# Editing a minibinder against a Bacteroidota ArsR family regulator

The target is an ArsR family transcriptional regulator from Bacteroidota, possibly a single domain of it.

Target sequence: MSNKLIFRKAKEMHFKIGGKQPQVQVGEIQTELSLSPEEMKYYLDSLKKLRLIKFDVDQPETIEITKVGLNTVI

Starting binder: SLEKKIKFVKKLSDEQPAKLADVFEFLVDNAGKGISAKKVENELKKILGDNYKEFEKFLKEVPAGSKIDAYRTVLLQLLNARASQMN

The two are predicted to dock like this:
């Protein structure tokens, strides 16, 4: 499991949802990729530090892809 | 080249790429709104310190219609170089 795989999944879901500010469901990522709560927290924190996603609570139910994330090719 | 940009971002502290990302988002959010190139230059010098000289070399390599377009392009190249190095 890697930051790249988690981010690619989140970005895929972002485009499936569409609209102005898609809210990507963390529980769906966690279920589809079979992540423990600890792994999910680790990757969310890592991706936020890289400025690829944003959220404002410690254990978010939803996240947004940032403009940096939307323009990043990985 | 991508290799030079990877070497450059590896020299940066943990906080510097995050601040570069913030400048990139500002440039995207305010595209077409008459952004001051001098203010962006000053902010980037503040973020990068001694590393601004090498950043400036990357700017000279970009064929851009404006200084703002060059800043946005190089910032994205560096952020992509950083992302290429994540696990």

Nothing here is measured: every structure and every effect on binding is a model's prediction.

## Trial 1: p.Phe24Ser + p.Asn80Val

By the model, this variant is much less likely to bind than its parent, the starting design. Phe24, in the binder's second helix, rests against target Val68 and Asn71, while binder Asn80, in the fifth helix, hydrogen-bonds to the backbone of target Val73. Serine gives up the ring's nonpolar surface, and valine's side chain cannot hydrogen-bond. Either loss could explain why no reliable complex emerges. The parent stays.

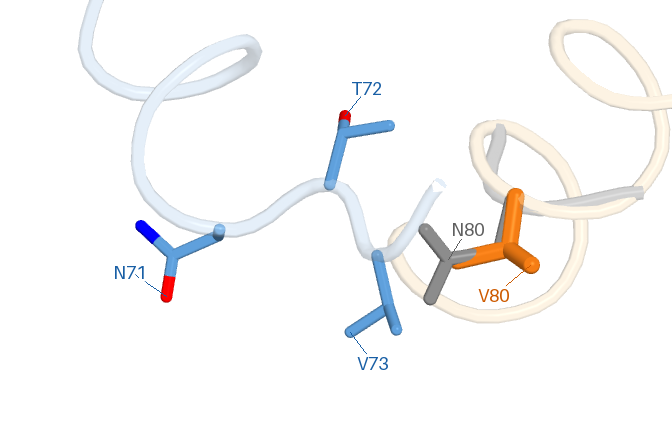
p.Asn80Val overlaid on the parent's pose near target Asn71, Thr72 and Val73, with the old side chain gray, the new one orange and target residues blue. The close-ups each come from a single predicted structure, whose polar contacts are dashed; the text counts only contacts that most of the models share.

## Trial 2: p.Glu25Pro + p.Leu79Phe

Predicted binding becomes far less likely, and both edits are dropped. In the parent, binder Glu25 lies against target Lys67 and Val68 and hydrogen-bonds to their backbone, while binder Leu79 meets Val68 from the fifth helix. The variant cannot be placed with confidence. Proline may distort the second helix as well as removing those bonds, and phenylalanine may crowd Val68.

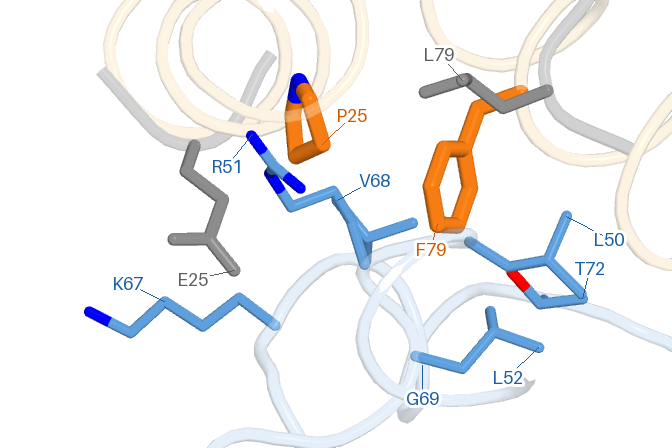
p.Glu25Pro + p.Leu79Phe overlaid on the parent's pose, with target residues including Arg51, Lys67 and Val68.

## Trial 3: p.Phe24Tyr + p.Met86Lys

The model rates this pair much less likely to bind. Met86, in the binder's tail, nestles among target Asn3, Lys4, Leu50, Leu52 and Ile74. Lysine would bring a positive charge into that largely greasy site, next to the target's own Lys4. Tyrosine adds only a hydroxyl to binder Phe24, though it too may fit poorly. No dependable pose remains, and the parent is kept.

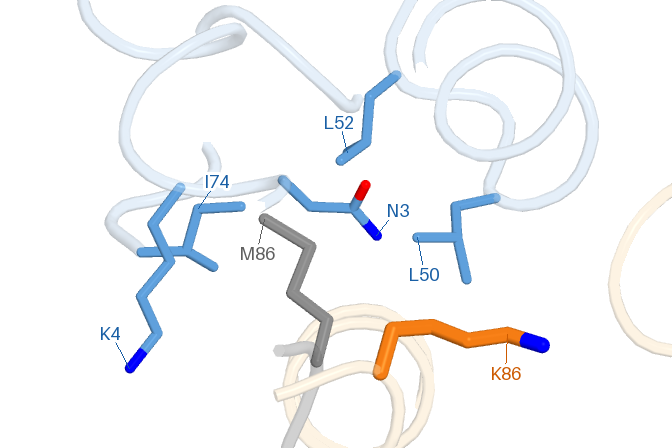
p.Met86Lys among target Asn3, Lys4, Leu50, Leu52 and Ile74.

## Trial 4: p.Ala21Pro + p.Met86Lys

This variant is far less likely to bind, by the model, and is set aside. Binder Ala21 normally sits against target Arg51, and proline there would remove a backbone hydrogen bond within the second helix. Lysine at binder position 86 again accompanies an unresolved complex, which casts suspicion on it, although its companion edit could be disruptive alone.

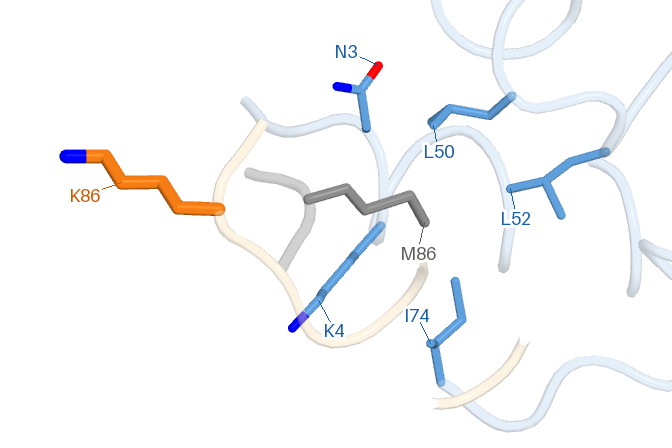
p.Met86Lys overlaid on the parent's pose beside target Lys4, Leu50, Leu52 and Ile74.

## Trial 5: p.Leu76Ile + p.Asn80Gln

This variant is more likely to bind, by the model, and becomes the parent. Where binder Leu76 met only target Asn71, isoleucine also reaches Val68. Binder Gln80 preserves the hydrogen bond to the target's Val73 backbone and now lies against Thr72 and Val73. Elsewhere, binder Ala18 gains a backbone hydrogen bond to target Arg51, while binder Glu25 loses its bond to the target's Lys67 backbone. Both edits keep their chemistry but change shape, plausibly giving a closer fit; their shares cannot be separated.

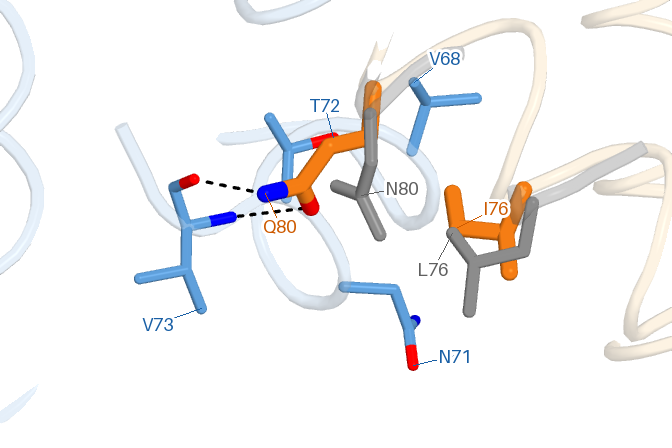
p.Leu76Ile + p.Asn80Gln beside target Val68, Asn71, Thr72 and Val73.

## Trial 6: p.Glu25Val + p.Arg82Asn

Binding is less likely in the model, so the parent stands. Binder Glu25 lay against target Lys67 and Val68, but valine only grazes Val68. In the fifth helix, binder Arg82 rested on target Leu50, which asparagine scarcely reaches. Binder Ala18 also loses its bond to target Arg51, and binder Ile76 its contact with target Val68. The shorter side chains seem to loosen the interface beyond their own positions.

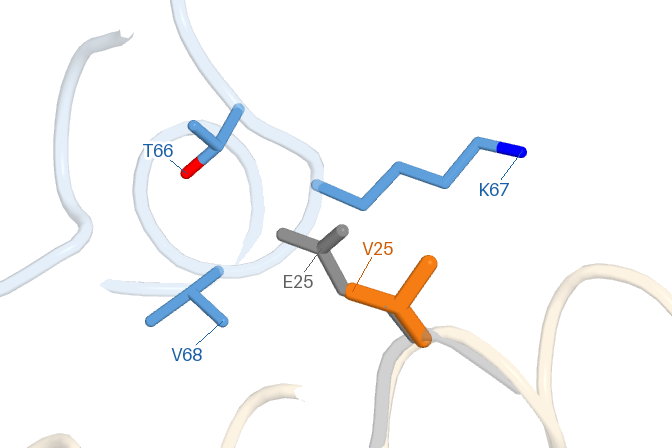
p.Glu25Val beside target Thr66, Lys67 and Val68.

## Trial 7: p.Ala18Tyr + p.Phe24Val

The predicted chance of binding falls sharply. Binder Ala18, in the second helix, bonds to target Arg51 through its backbone, an approach that a bulky tyrosine might obstruct. Valine keeps binder position 24 nonpolar but probably covers less of target Val68 and Asn71 than the ring does. The model finds no convincing arrangement, and neither edit is kept.

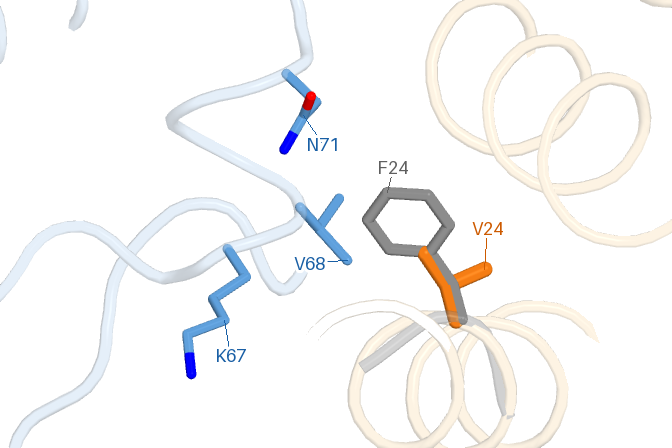
p.Phe24Val overlaid on the parent's pose near target Lys67, Val68 and Asn71.

## Trial 8: p.Arg82Asp + p.Met86Trp

These edits leave the binder much less likely to bind, by the model, and are discarded. The parent's Met86 now touches target Leu47 along with its earlier neighbors. Tryptophan is hydrophobic too, but may be too broad and rigid to take its place. Aspartate reverses the charge of binder Arg82 and removes the long chain that lay on target Leu50. Without a trustworthy pose, both explanations remain open.

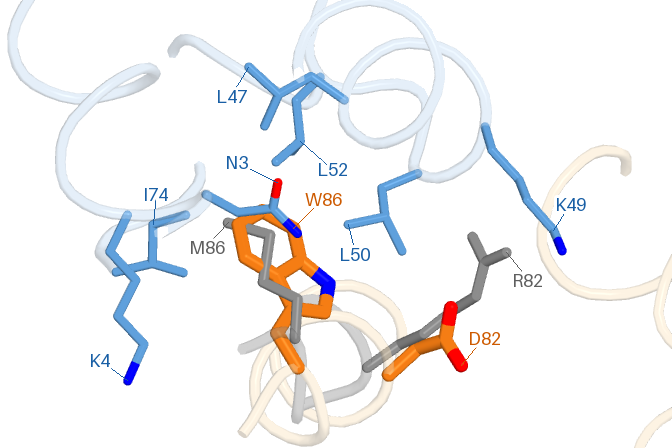
p.Arg82Asp + p.Met86Trp with target residues including Leu47, Leu50, Leu52 and Ile74.

## Trial 9: p.Phe24Met + p.Leu79Tyr

The model finds binding far less likely, and the parent carries on. Binder Phe24 and Leu79 both press on target Val68, from different helices. One edit trades a flat ring for a flexible chain, and the other adds a larger ring with a polar tip. The complex becomes uncertain, suggesting that this patch needs particular shapes as well as nonpolar surface.

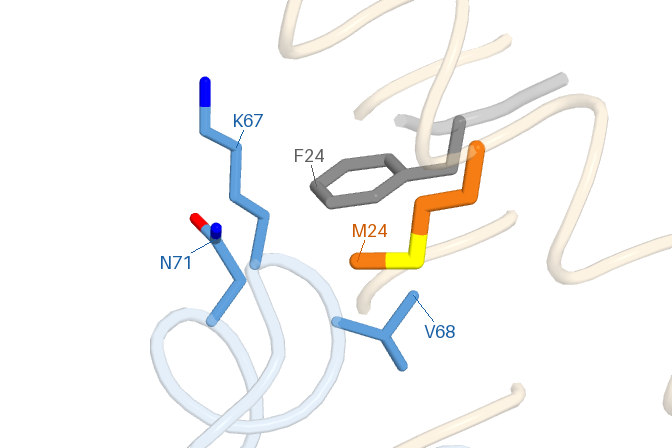
p.Phe24Met beside target Lys67, Val68 and Asn71.

## Trial 10: p.Ala21Ser + p.Glu25Gln

This variant comes out much less likely to bind in the model and is not kept. Serine adds a hydroxyl where binder Ala21 meets target Arg51, and favors a helix less. Glutamine keeps the length of binder Glu25 but removes its negative charge beside target Lys67. Weaker attraction to this basic surface may contribute, though the old contacts hardly explain why such modest edits leave no credible pose.

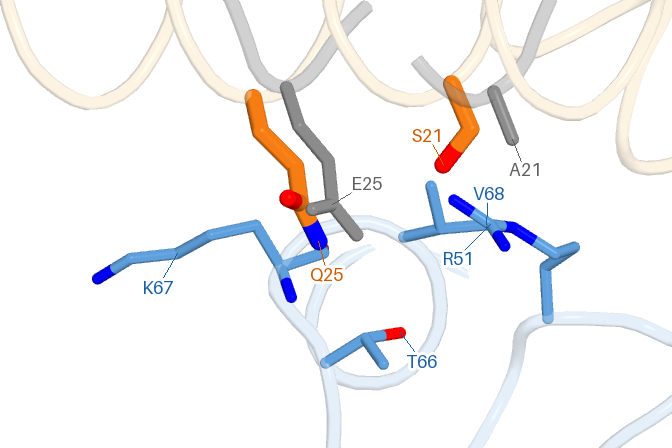
p.Ala21Ser + p.Glu25Gln near target Arg51, Thr66, Lys67 and Val68.

## Trial 11: p.Asp22Tyr + p.Ile76Arg

Modelled binding is far less likely, leaving the parent unchanged. Asp22, in the binder's second helix, forms a salt bridge with target Arg51 that tyrosine cannot make. Arginine puts a long, charged side chain where binder Ile76 fitted against target Val68 and Asn71. Either mismatch could account for the lack of a settled complex.

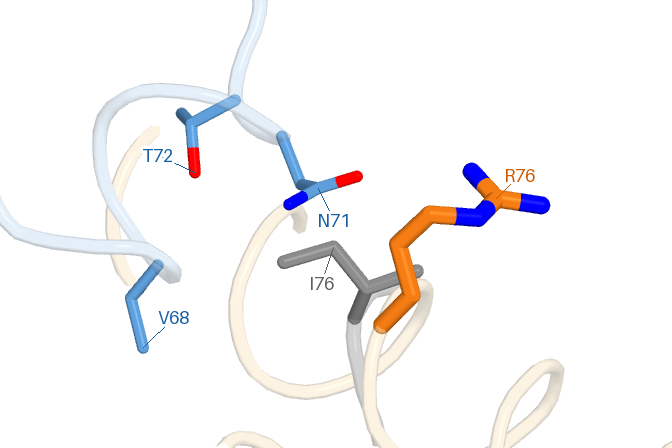
p.Ile76Arg beside target Val68, Asn71 and Thr72.

## Trial 12: p.Phe24Glu + p.Ile76Val

By the model, the pair makes binding much less likely, and it is dropped. Both binder positions cover target Val68 and Asn71 in the parent. Glutamate brings a charge to that patch, while valine trims a carbon from the isoleucine. No reliable pose is found. Although basic target residues lie nearby, this spot probably needs nonpolar cover more than an acid.

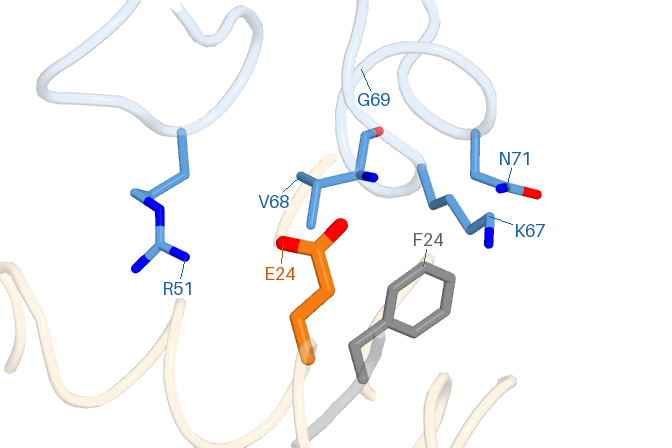
p.Phe24Glu overlaid on the parent's pose, with target residues including Arg51, Lys67, Val68 and Asn71.

## Trial 13: p.Asp22Tyr + p.Ser84Tyr

The variant is predicted to be far less likely to bind. Binder Asp22 again surrenders its salt bridge with target Arg51. Ser84, late in the binder's fifth helix, only brushes target Lys4 and Ile74, but there may be no room for a ring. The model cannot settle on a complex, and the parent is retained.

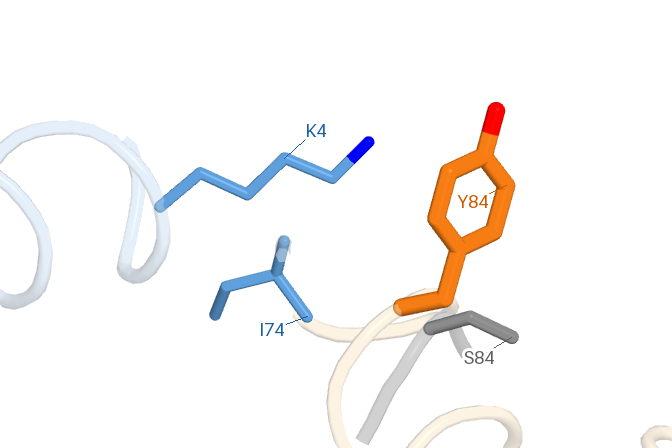
p.Ser84Tyr beside target Lys4 and Ile74.

## Trial 14: p.Lys7Glu + p.Gln80Ser

The model judges this variant more likely to bind, and it becomes the parent. Position 7, in the binder's first helix, has no lasting target contact before or after. Binder Ser80 gives up glutamine's packing and its hydrogen bond to the target's Val73 backbone, and only skims target Asn71 through Ile74. Binder Glu25 also stops resting on target Lys67. These contacts do not explain the gain. A more negative binder might suit the basic target surface, but neither edit is tested alone.

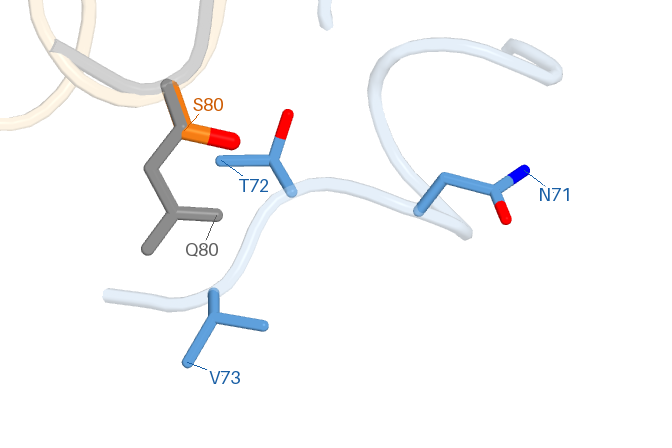
p.Gln80Ser beside target Asn71, Thr72 and Val73.

## Trial 15: p.Arg82Phe + p.Asn87Tyr

Binding becomes much less likely, by the model, and both edits are discarded. In this parent, binder Arg82 lies on target Leu50 and hydrogen-bonds to the target's Lys49 backbone, a bond phenylalanine cannot supply. Asn87, the binder's last residue, pairs backbone to backbone with target Asn3 and Lys4. Tyrosine could keep those bonds in principle, but its bulk may displace the tail. The variant has no dependable pose.

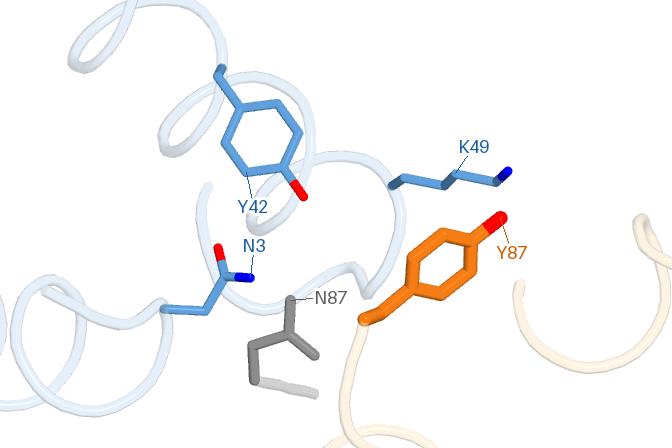
p.Asn87Tyr overlaid on the parent's pose near target Asn3, Tyr42 and Lys49.

## Trial 16: p.Phe24Leu + p.Glu25Asp

The model considers this variant far less likely to bind, so the parent remains. Binder Glu25 now forms a salt bridge with target Arg51 while touching Val68. Aspartate keeps the charge but may be too short to do both. Leucine likewise keeps binder position 24 hydrophobic while losing the ring against target Val68 and Asn71. With no convincing complex, similar chemistry appears insufficient at one or both positions.

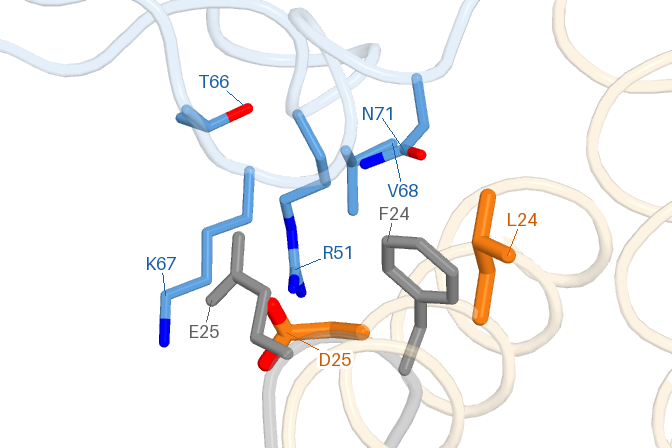
p.Phe24Leu + p.Glu25Asp near target Arg51, Lys67, Val68 and Asn71.

## Trial 17: p.Leu2Phe + p.Ala18Asp

Binding is more likely, by the model, and this variant takes over as the parent. Binder Asp18 keeps alanine's backbone hydrogen bond to target Arg51 and adds a salt bridge, joining binder Asp22 and Glu25 around that arginine. Binder Arg82 also gains a hydrogen bond to the target's Leu50 backbone. Position 2, in the binder's first helix, makes no persistent target contact either way. The new charge pair is the readiest explanation, though phenylalanine could contribute through the fold.

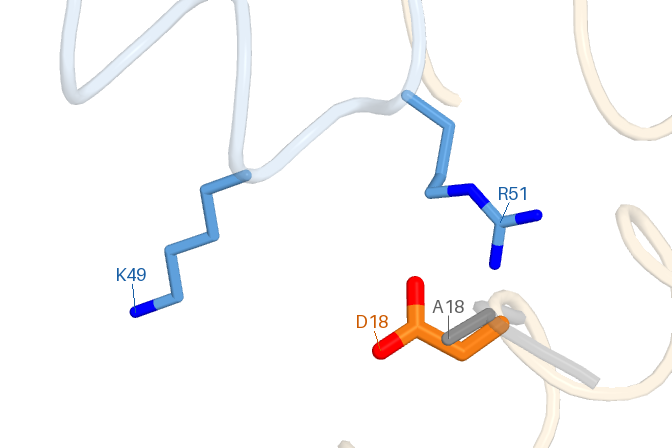
p.Ala18Asp beside target Lys49 and Arg51.

## Trial 18: p.Asp29Asn + p.Ile76Gly

The model makes this variant much less likely to bind, and it is dropped. Asp29, in the binder's second helix, lay against target Lys67 in a salt bridge; neutral asparagine makes only glancing contact. Binder Gly76 abandons target Val68 and Asn71 and merely brushes Thr72.

The binder shifts. Its Val28 gains contact with target Asn71, but its Leu79 leaves target Val68, its Asp18 loses the backbone bond to target Arg51, and its Arg82 loses the bond to target Leu50. The replaced side chains may together have held the helices in position.

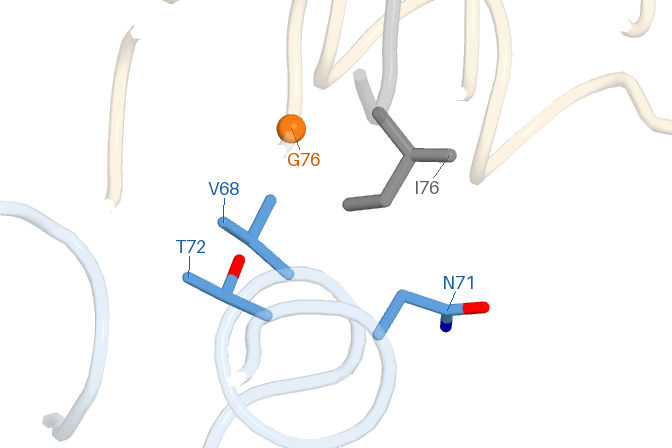
p.Ile76Gly beside target Val68, Asn71 and Thr72.

## Trial 19: p.Glu41Arg + p.Ser80Gln

This pair is far less likely to bind, by the model, and the parent is kept. Glu41, in the binder's third helix, has no regular target contact, and binder Ser80 only skims target Asn71, Thr72 and Val73. These contacts do not explain the loss of a reliable pose. Gln80 was accommodated in an earlier parent, so suspicion leans toward the charge reversal, although glutamine may behave differently in this background.

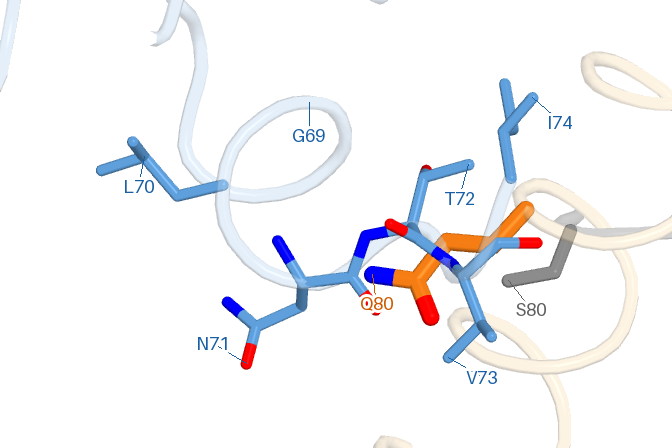
p.Ser80Gln overlaid on the parent's pose, with target residues including Asn71, Thr72, Val73 and Ile74.

## The final design

The best design comes from trial 17 and carries p.Leu2Phe + p.Lys7Glu + p.Ala18Asp + p.Leu76Ile + p.Asn80Ser. By the model, it is far more likely to bind than the starting design, and its interface is confidently predicted.

Final binder: SFEKKIEFVKKLSDEQPDKLADVFEFLVDNAGKGISAKKVENELKKILGDNYKEFEKFLKEVPAGSKIDAYRTVLIQLLSARASQMN

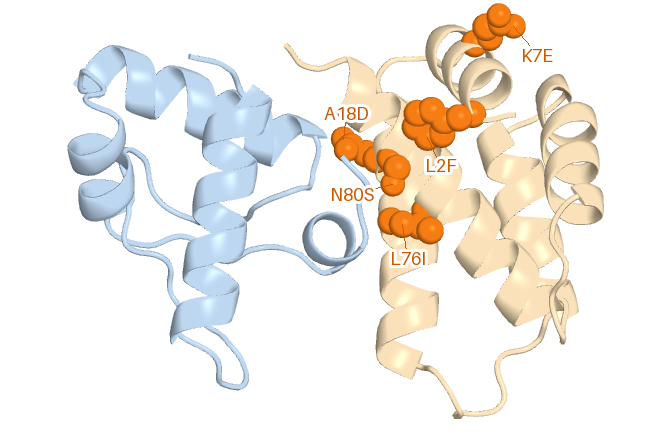
The whole final complex, with the target pale blue, the binder pale orange and side chains that differ from the start as orange spheres.

## What this target wants from a binder

The predictions favor acids along the binder's second helix. Binder Asp18, Asp22 and Glu25 pair with target Arg51, with a small Ala21 alongside, while binder Asp29 pairs with target Lys67 and binder Val28 rests against it.

Around target Val68 and Asn71, they favor closely fitted nonpolar side chains: binder Phe24, Ile76 and Leu79. Every variant replacing Phe24 is predicted to fare much worse. Binder position 80 accommodates polar asparagine, glutamine or serine, depending on the background, and its hydrogen bond appears dispensable.

Toward the binder's end, they favor a long Arg82 that lies on target Leu50 and bonds to its backbone, with Ala83 against target Leu52 and Ile74. Flexible, nonpolar binder Met86 fills the site lined by target Phe7, Leu47, Leu50, Leu52 and Ile74, while the backbone of binder Ser84 and Asn87 fastens the tail to the target's Asn3 and Lys4 segment.

The predictions argue against proline in the binder's second helix, neutralizing or shortening its interface acids, charges at binder positions 24, 76 or 86, and new aromatic bulk at 18, 22, 79, 82, 84, 86 or 87. Because every trial pairs two edits, these preferences are inferences about each position.